# Designing a minibinder against a Helicobacter tetratricopeptide repeat protein

The target was a tetratricopeptide repeat protein from an unclassified Helicobacter, possibly a single domain of it.

Target sequence: MDKHLLASIYDIKGEKEKVVKICRNILDSNPKDKEAEETLRRIATKNIDISELNKDMYNFFIKANSKDELNELERWLIGN

Starting binder: SLKRAIKPLVLFAAAALQDPEATGRKNFRLFVRVAKRLIRRAARRNPKKAEEAWRKVEEIKRRTEKKLDKGAKRVSPSDIADVLLALYELA

Here is the predicted structure of the unmutated complex.
Amino acid sequence: MDKHLLASIYDIKGEKEKVVKICRNILDSNPKDKEAEETLRRIATKNIDISELNKDMYNFFIKANSKDELNELERWLIGN
Amino acid sequence: SLKRAIKPLVLFAAAALQDPEATGRKNFRLFVRVAKRLIRRAARRNPKKAEEAWRKVEEIKRRTEKKLDKGAKRVSPSDIADVLLALYELA
């Protein structure tokens, strides 16, 4: 289970104290974890880093409506 | 696998919360429909956990729609995060 994703979910939720706890736990096990370090640095800026966002699929997602569009989105999400 | 879907969904949610036009009732219902499809897919291998995740998502949907019916203009980040947590725990 990827603890960085859990930290991101709590960041979305607004529970910043939990984000810090999770990131410190990651760093306790792996002191060189760059993602956890960057999360702690970023937490003061309020914005989650979305640089890895697939913009085309995001635009598809927010405009999807039909059953076929949902099938395509699901296929992409699970294994594209 | 459901595990592969979590990161892109977290990124979609993070992006949508920065866009006022993307956090309305229609977009939330779409997000929930996608979550439910993933839960149904996972039910083949993990039926008890999938049922639990489905109940959590249904309750979150009910809670969120009630807030919107009472005049909230956007879906709260906490409600979106709770759907993501239900998926994360199922994965």

All structures and binding outcomes here were computed, and none has been tested by experiment.

## Helix 1 and the target's N-terminal end

Round 1 made the change V10I in binder helix 1, where the valine rested against target I9. Predicted affinity rose, and this design became the running best. The isoleucine kept I9 and also reached target L5 and S8, so its extra carbon probably filled spare room along that helix while preserving a branched, nonpolar shape.

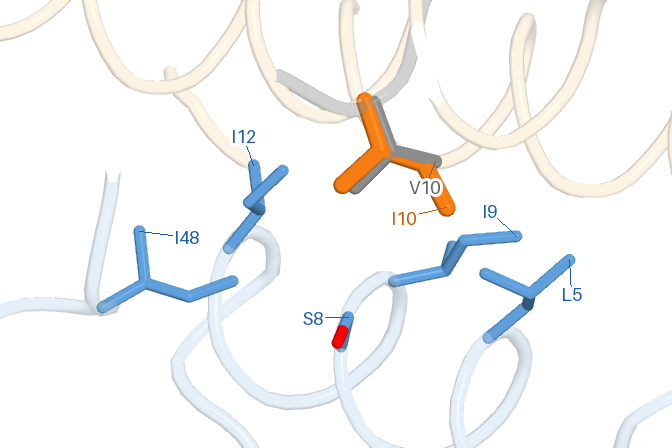
V10I beside target L5, S8 and I9, with the old side chain in gray, the new one in orange and target residues in blue. Throughout, dashed lines are the polar contacts of just the one model drawn; the discussion ignores those that don't recur across predictions.

Round 2 tried K3E+T23V. Binder K3 touched target M1, while T23, in a loop, had no steady partner. Computed binding stayed about level, and neither change was kept. E3 still touched M1 and V23 found nothing to hold, suggesting that neither site contributed much.

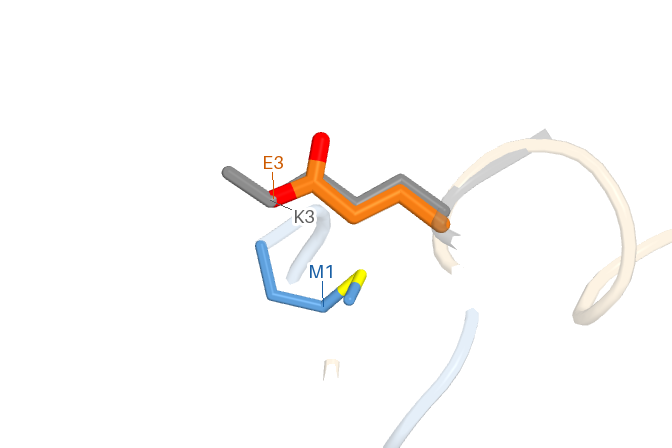
K3E next to target M1.

Round 3 brought in A14R, at a helix 1 alanine that touched only target I48. The modelled interaction got stronger, and R14 was carried forward. The arginine lay along target I12, I48 and I50 and hydrogen bonded to target S8 and the D49 backbone. Its long aliphatic stem and polar tip seem to have bridged the target's N-terminal helix and a neighbouring loop, outweighing the like charge of nearby target R42.

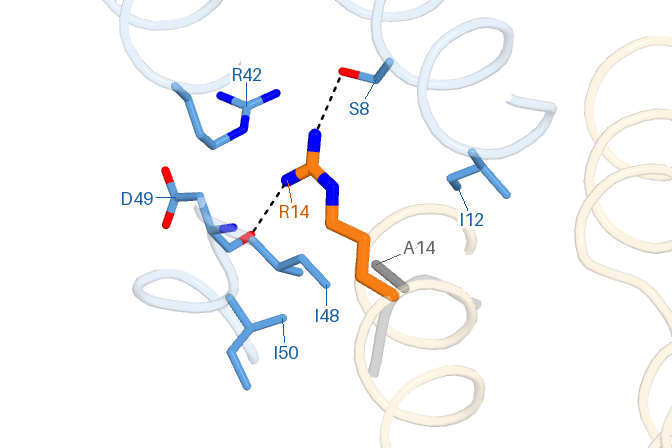
A14R among target S8, I12, R42, I48, D49 and I50.

## Helix 1 around target E52, L53 and Y58

Round 4 tested L11W, replacing a leucine that sat against target E52 and L53. Predicted affinity fell sharply, so the leucine stayed. The tryptophan met target D49, I50 and E52 but left L53. Binder K7 lost its salt bridge to E52, and binder S1 and A5 lost their backbone hydrogen bonds to target I78 and L77. The bulky ring probably pushed helix 1 out of position.

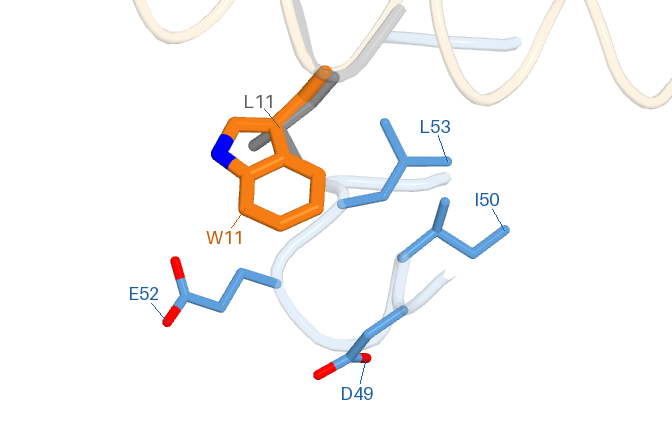
L11W with target D49, I50, E52 and L53.

In round 5 the change was A15S, at an alanine tucked against target L53 and Y58. Computed binding went down a long way, and the change was dropped. The serine kept Y58 and hydrogen bonded to target S51, but lost L53, while binder F12 came away from target M57 and W76. A hydroxyl may have been costly in this snug, largely nonpolar spot, even with a partner.

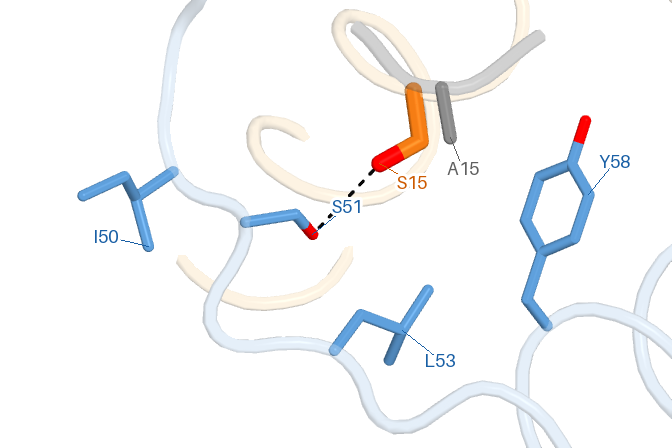
A15S near target S51, L53 and Y58.

Round 6 tried F12R. The phenylalanine occupied a hydrophobic pocket lined by target L53, M57, Y58, F61 and W76. The modelled interaction got far weaker, and the running best stood. No reliable binding arrangement emerged, so there were no new contacts to interpret, but burying a charge among such residues would be expected to cost a great deal.

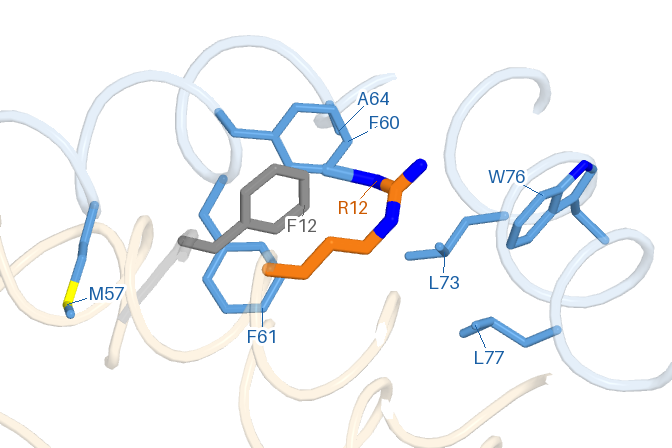
F12R with target residues including M57, F61, W76 and L77.

Round 7 combined K7I+L84I. Binder K7 touched target L5 and formed the salt bridge with E52, while L84 in helix 4 leaned on target I9. Predicted affinity fell steeply, and both changes were discarded. Again the binder could not be placed with confidence. Removing the charge pair or introducing β-branched residues into helices could have been responsible, but the two changes were never separated.

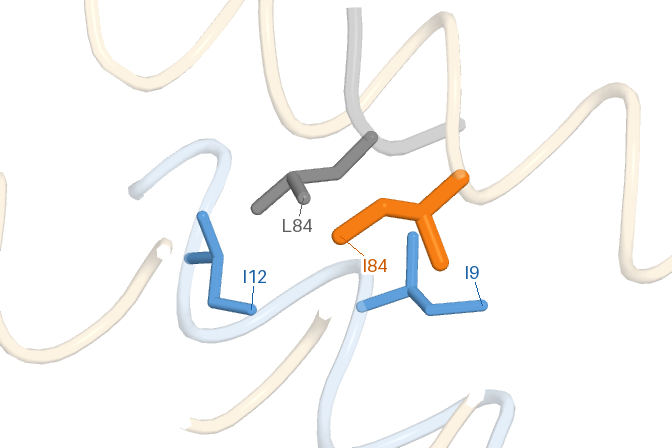
L84I beside target I9 and I12.

Round 8 returned to the phenylalanine in the hydrophobic pocket with F12L. Computed binding went down heavily, so F12 remained. The leucine touched target Y58 and F61 but no longer reached L53, M57 or W76, and the backbone hydrogen bonds from binder S1, A5 and A16 disappeared. Being nonpolar was apparently insufficient without the reach and flat face of the ring.

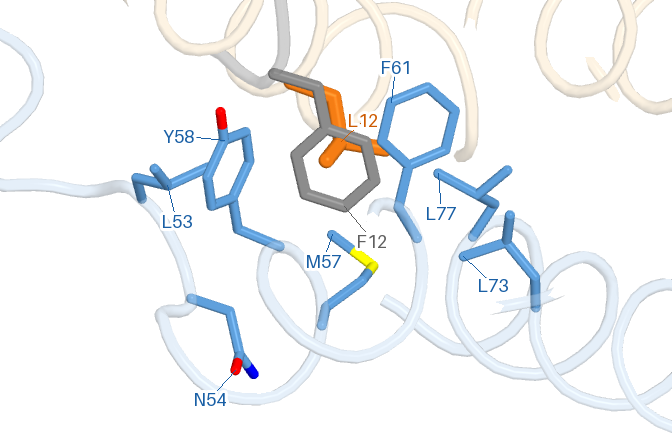
F12L among target L53, M57, Y58 and F61.

## The target's C-terminal surface, from F61 to G79

Round 9 made P8R+N27F. Binder P8 in helix 1 touched target W76, and N27 in helix 2 hydrogen bonded to the backbone of target I62. Predicted affinity rose, and both changes joined the running best. R8 lay against target W76 and L77 and hydrogen bonded to the backbones of W76 and G79, while F27 traded the asparagine's hydrogen bond for contact with target F61. Removing a helical proline, satisfying backbone carbonyls and covering an aromatic surface were all plausible benefits, though neither change can be credited alone.

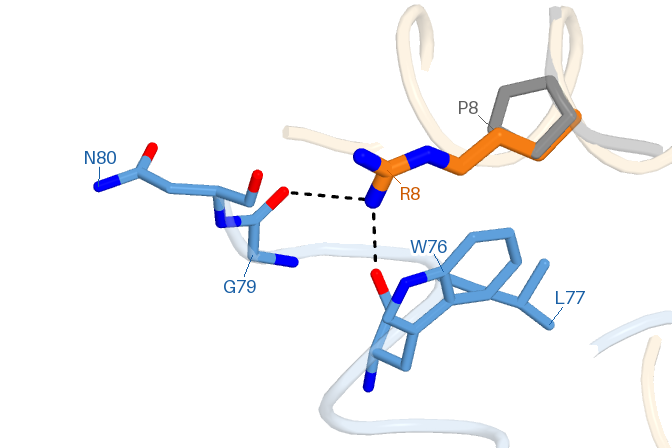
P8R with target W76, L77, G79 and N80.

Round 10 paired F12L+L84M, altering the pocket phenylalanine and the helix 4 leucine that touched target I9. The modelled interaction became much weaker, and the pair was set aside. M84 kept I9 and added target I12, but L12 again reached only Y58 and F61. Given round 8, F12L was the likelier cause, leaving the methionine's own effect unknown.

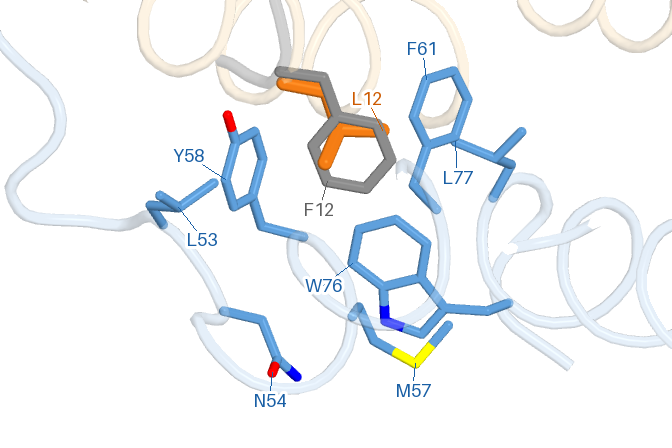
F12L amid target L53, M57, Y58, F61 and W76.

Round 11 tested F12Y+A81Q, at the same pocket residue and at a helix 4 alanine resting on target I12 and K13. Computed binding went down sharply, and neither was retained. Y12 touched target F61, L73 and L77, leaving most of the original pocket. Q81 spread onto target I9 and Y10 and hydrogen bonded to target E15 and the K13 backbone. Binder S1 and A5 lost their backbone hydrogen bonds, so the new contacts may have come at the price of a shifted helix 1.

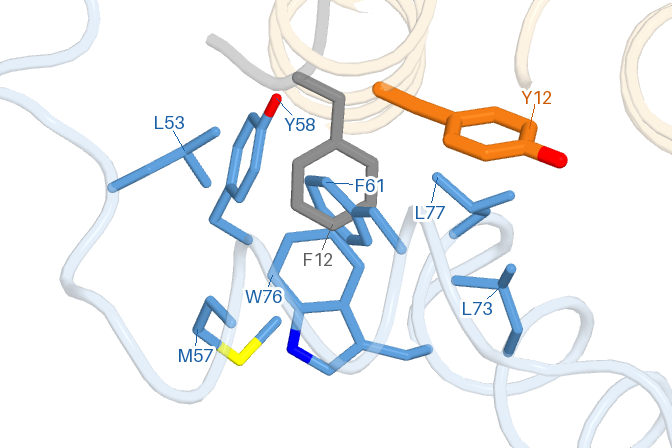
F12Y with target residues including Y58, F61, L73 and L77.

Round 12 changed the binder's first residue with S1Q, where the serine's backbone hydrogen bonded to that of target I78. Predicted affinity was essentially unchanged, and S1 stayed. Glutamine made the same bond, and binder R4 gained one to the I78 backbone. The side chain probably mattered little because this position bound through its main chain.

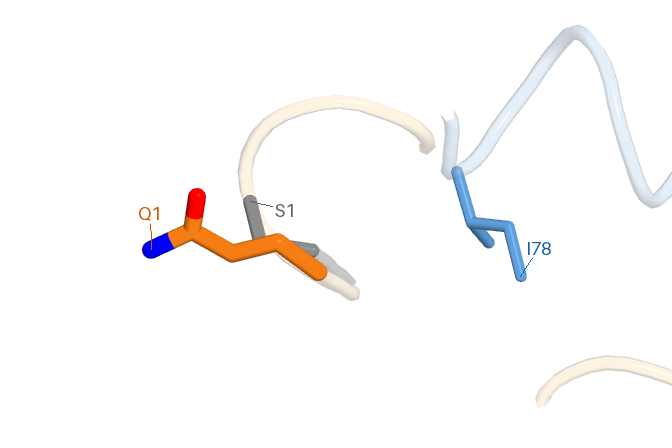
S1Q next to target I78.

Round 13 made F12Y alone, adding a hydroxyl to the ring held by target L53, M57, Y58, F61 and W76. The modelled interaction got weaker, and the change was rejected. Tyrosine kept L53, Y58 and F61 and gained target L77, but lost M57 and W76, and binder K7's salt bridge broke. The pocket seemed to have little tolerance for a polar tip. The loss was smaller than in round 11, suggesting that A81Q had added harm there.

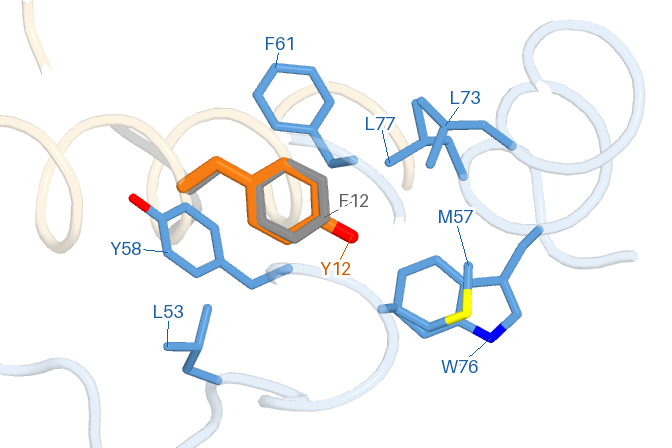
F12Y among target L53, M57, Y58, F61, W76 and L77.

## The flanks near target I12, I62 and E74

Round 14 tried P77W in binder helix 4, where the proline sat against target I12. Computed binding went down, so the proline remained. Despite its size, the tryptophan only grazed target I12 and K13, and binder A16 lost its backbone hydrogen bond to target Y58. There was probably no cavity here to receive a large ring.

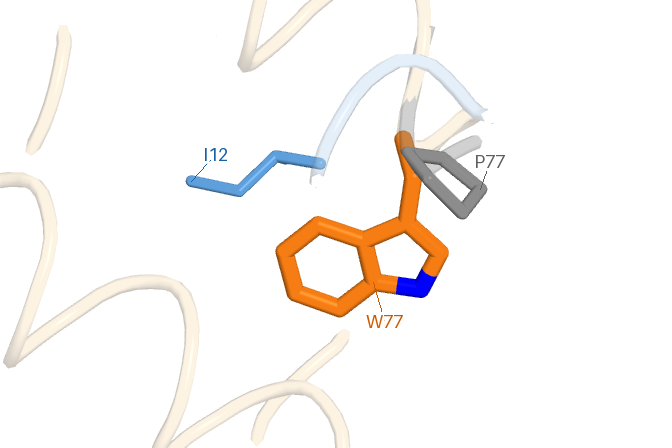
P77W beside target I12.

Round 15 made K26F in helix 2, at a lysine that just brushed target I62. Predicted affinity held about steady, and the running best was left alone. The phenylalanine made only glancing contact with target I62 and A64, so the site was probably too peripheral for added hydrophobicity to help.

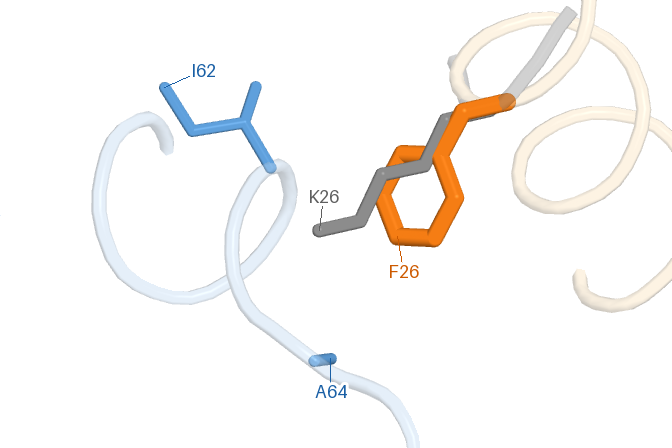
K26F near target I62 and A64.

Round 16 combined R14L+R37K. Binder R14 linked target S8 and I12 to the I48–I50 loop, while R37 in helix 2 touched target L70, hydrogen bonded to N71 and formed a salt bridge with E74. The modelled interaction got far weaker, and both arginines stayed. L14 retained only I12, and K37 touched E74 without a salt bridge. Both replacements lacked arginine's reach and its broad hydrogen-bonding tip, which likely explained the loss, though their separate shares were unknown.

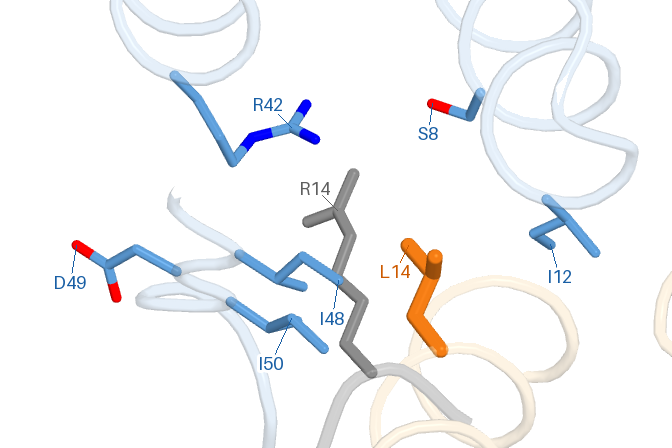
R14L among target S8, I12, I48, D49 and I50.

## What this target wants from a binder

The best design overall came from round 9 and carried P8R+V10I+A14R+N27F. Its predicted affinity was far above that of the start, and its interface was modelled with confidence.

Final binder: SLKRAIKRLILFARAALQDPEATGRKFFRLFVRVAKRLIRRAARRNPKKAEEAWRKVEEIKRRTEKKLDKGAKRVSPSDIADVLLALYELA

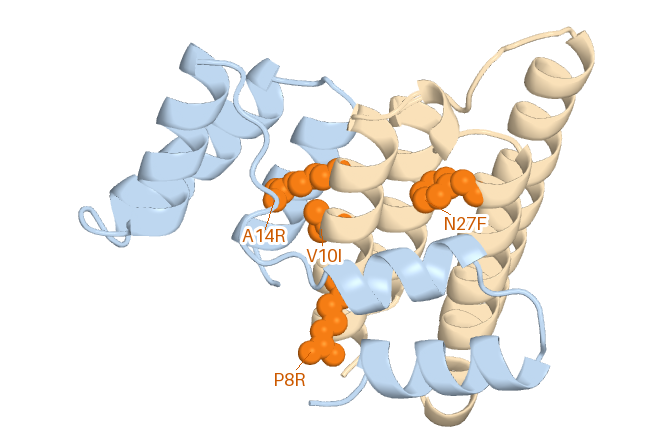
The whole final complex, with the target in pale blue, the binder in pale orange and side chains that differ from the start as orange spheres.

The predictions favored a closely fitted helix 1, built around phenylalanine at binder position 12 in the pocket of target L53, M57, Y58, F61 and W76. Around it, they preferred isoleucine at 10 against target I9, leucine at 11 and a small nonpolar alanine at 15 against target L53, and arginine at 14 spanning target S8 and the I48–I50 loop. Arginine at 8 and phenylalanine at 27 were favored as a pair. The best design also kept the salt bridges from binder K7 and R37 to target E52 and E74, although those residues were only changed alongside others.

The predictions argued against charged, smaller or hydroxyl-bearing replacements at binder position 12, tryptophan at 11 or 77, and serine at 15. The changes tried at 1, 3, 23 and 26 made little difference. Several large losses in computed binding added local contacts while breaking backbone hydrogen bonds to target L77 or I78, so the predictions favored extending the interface without unseating helix 1.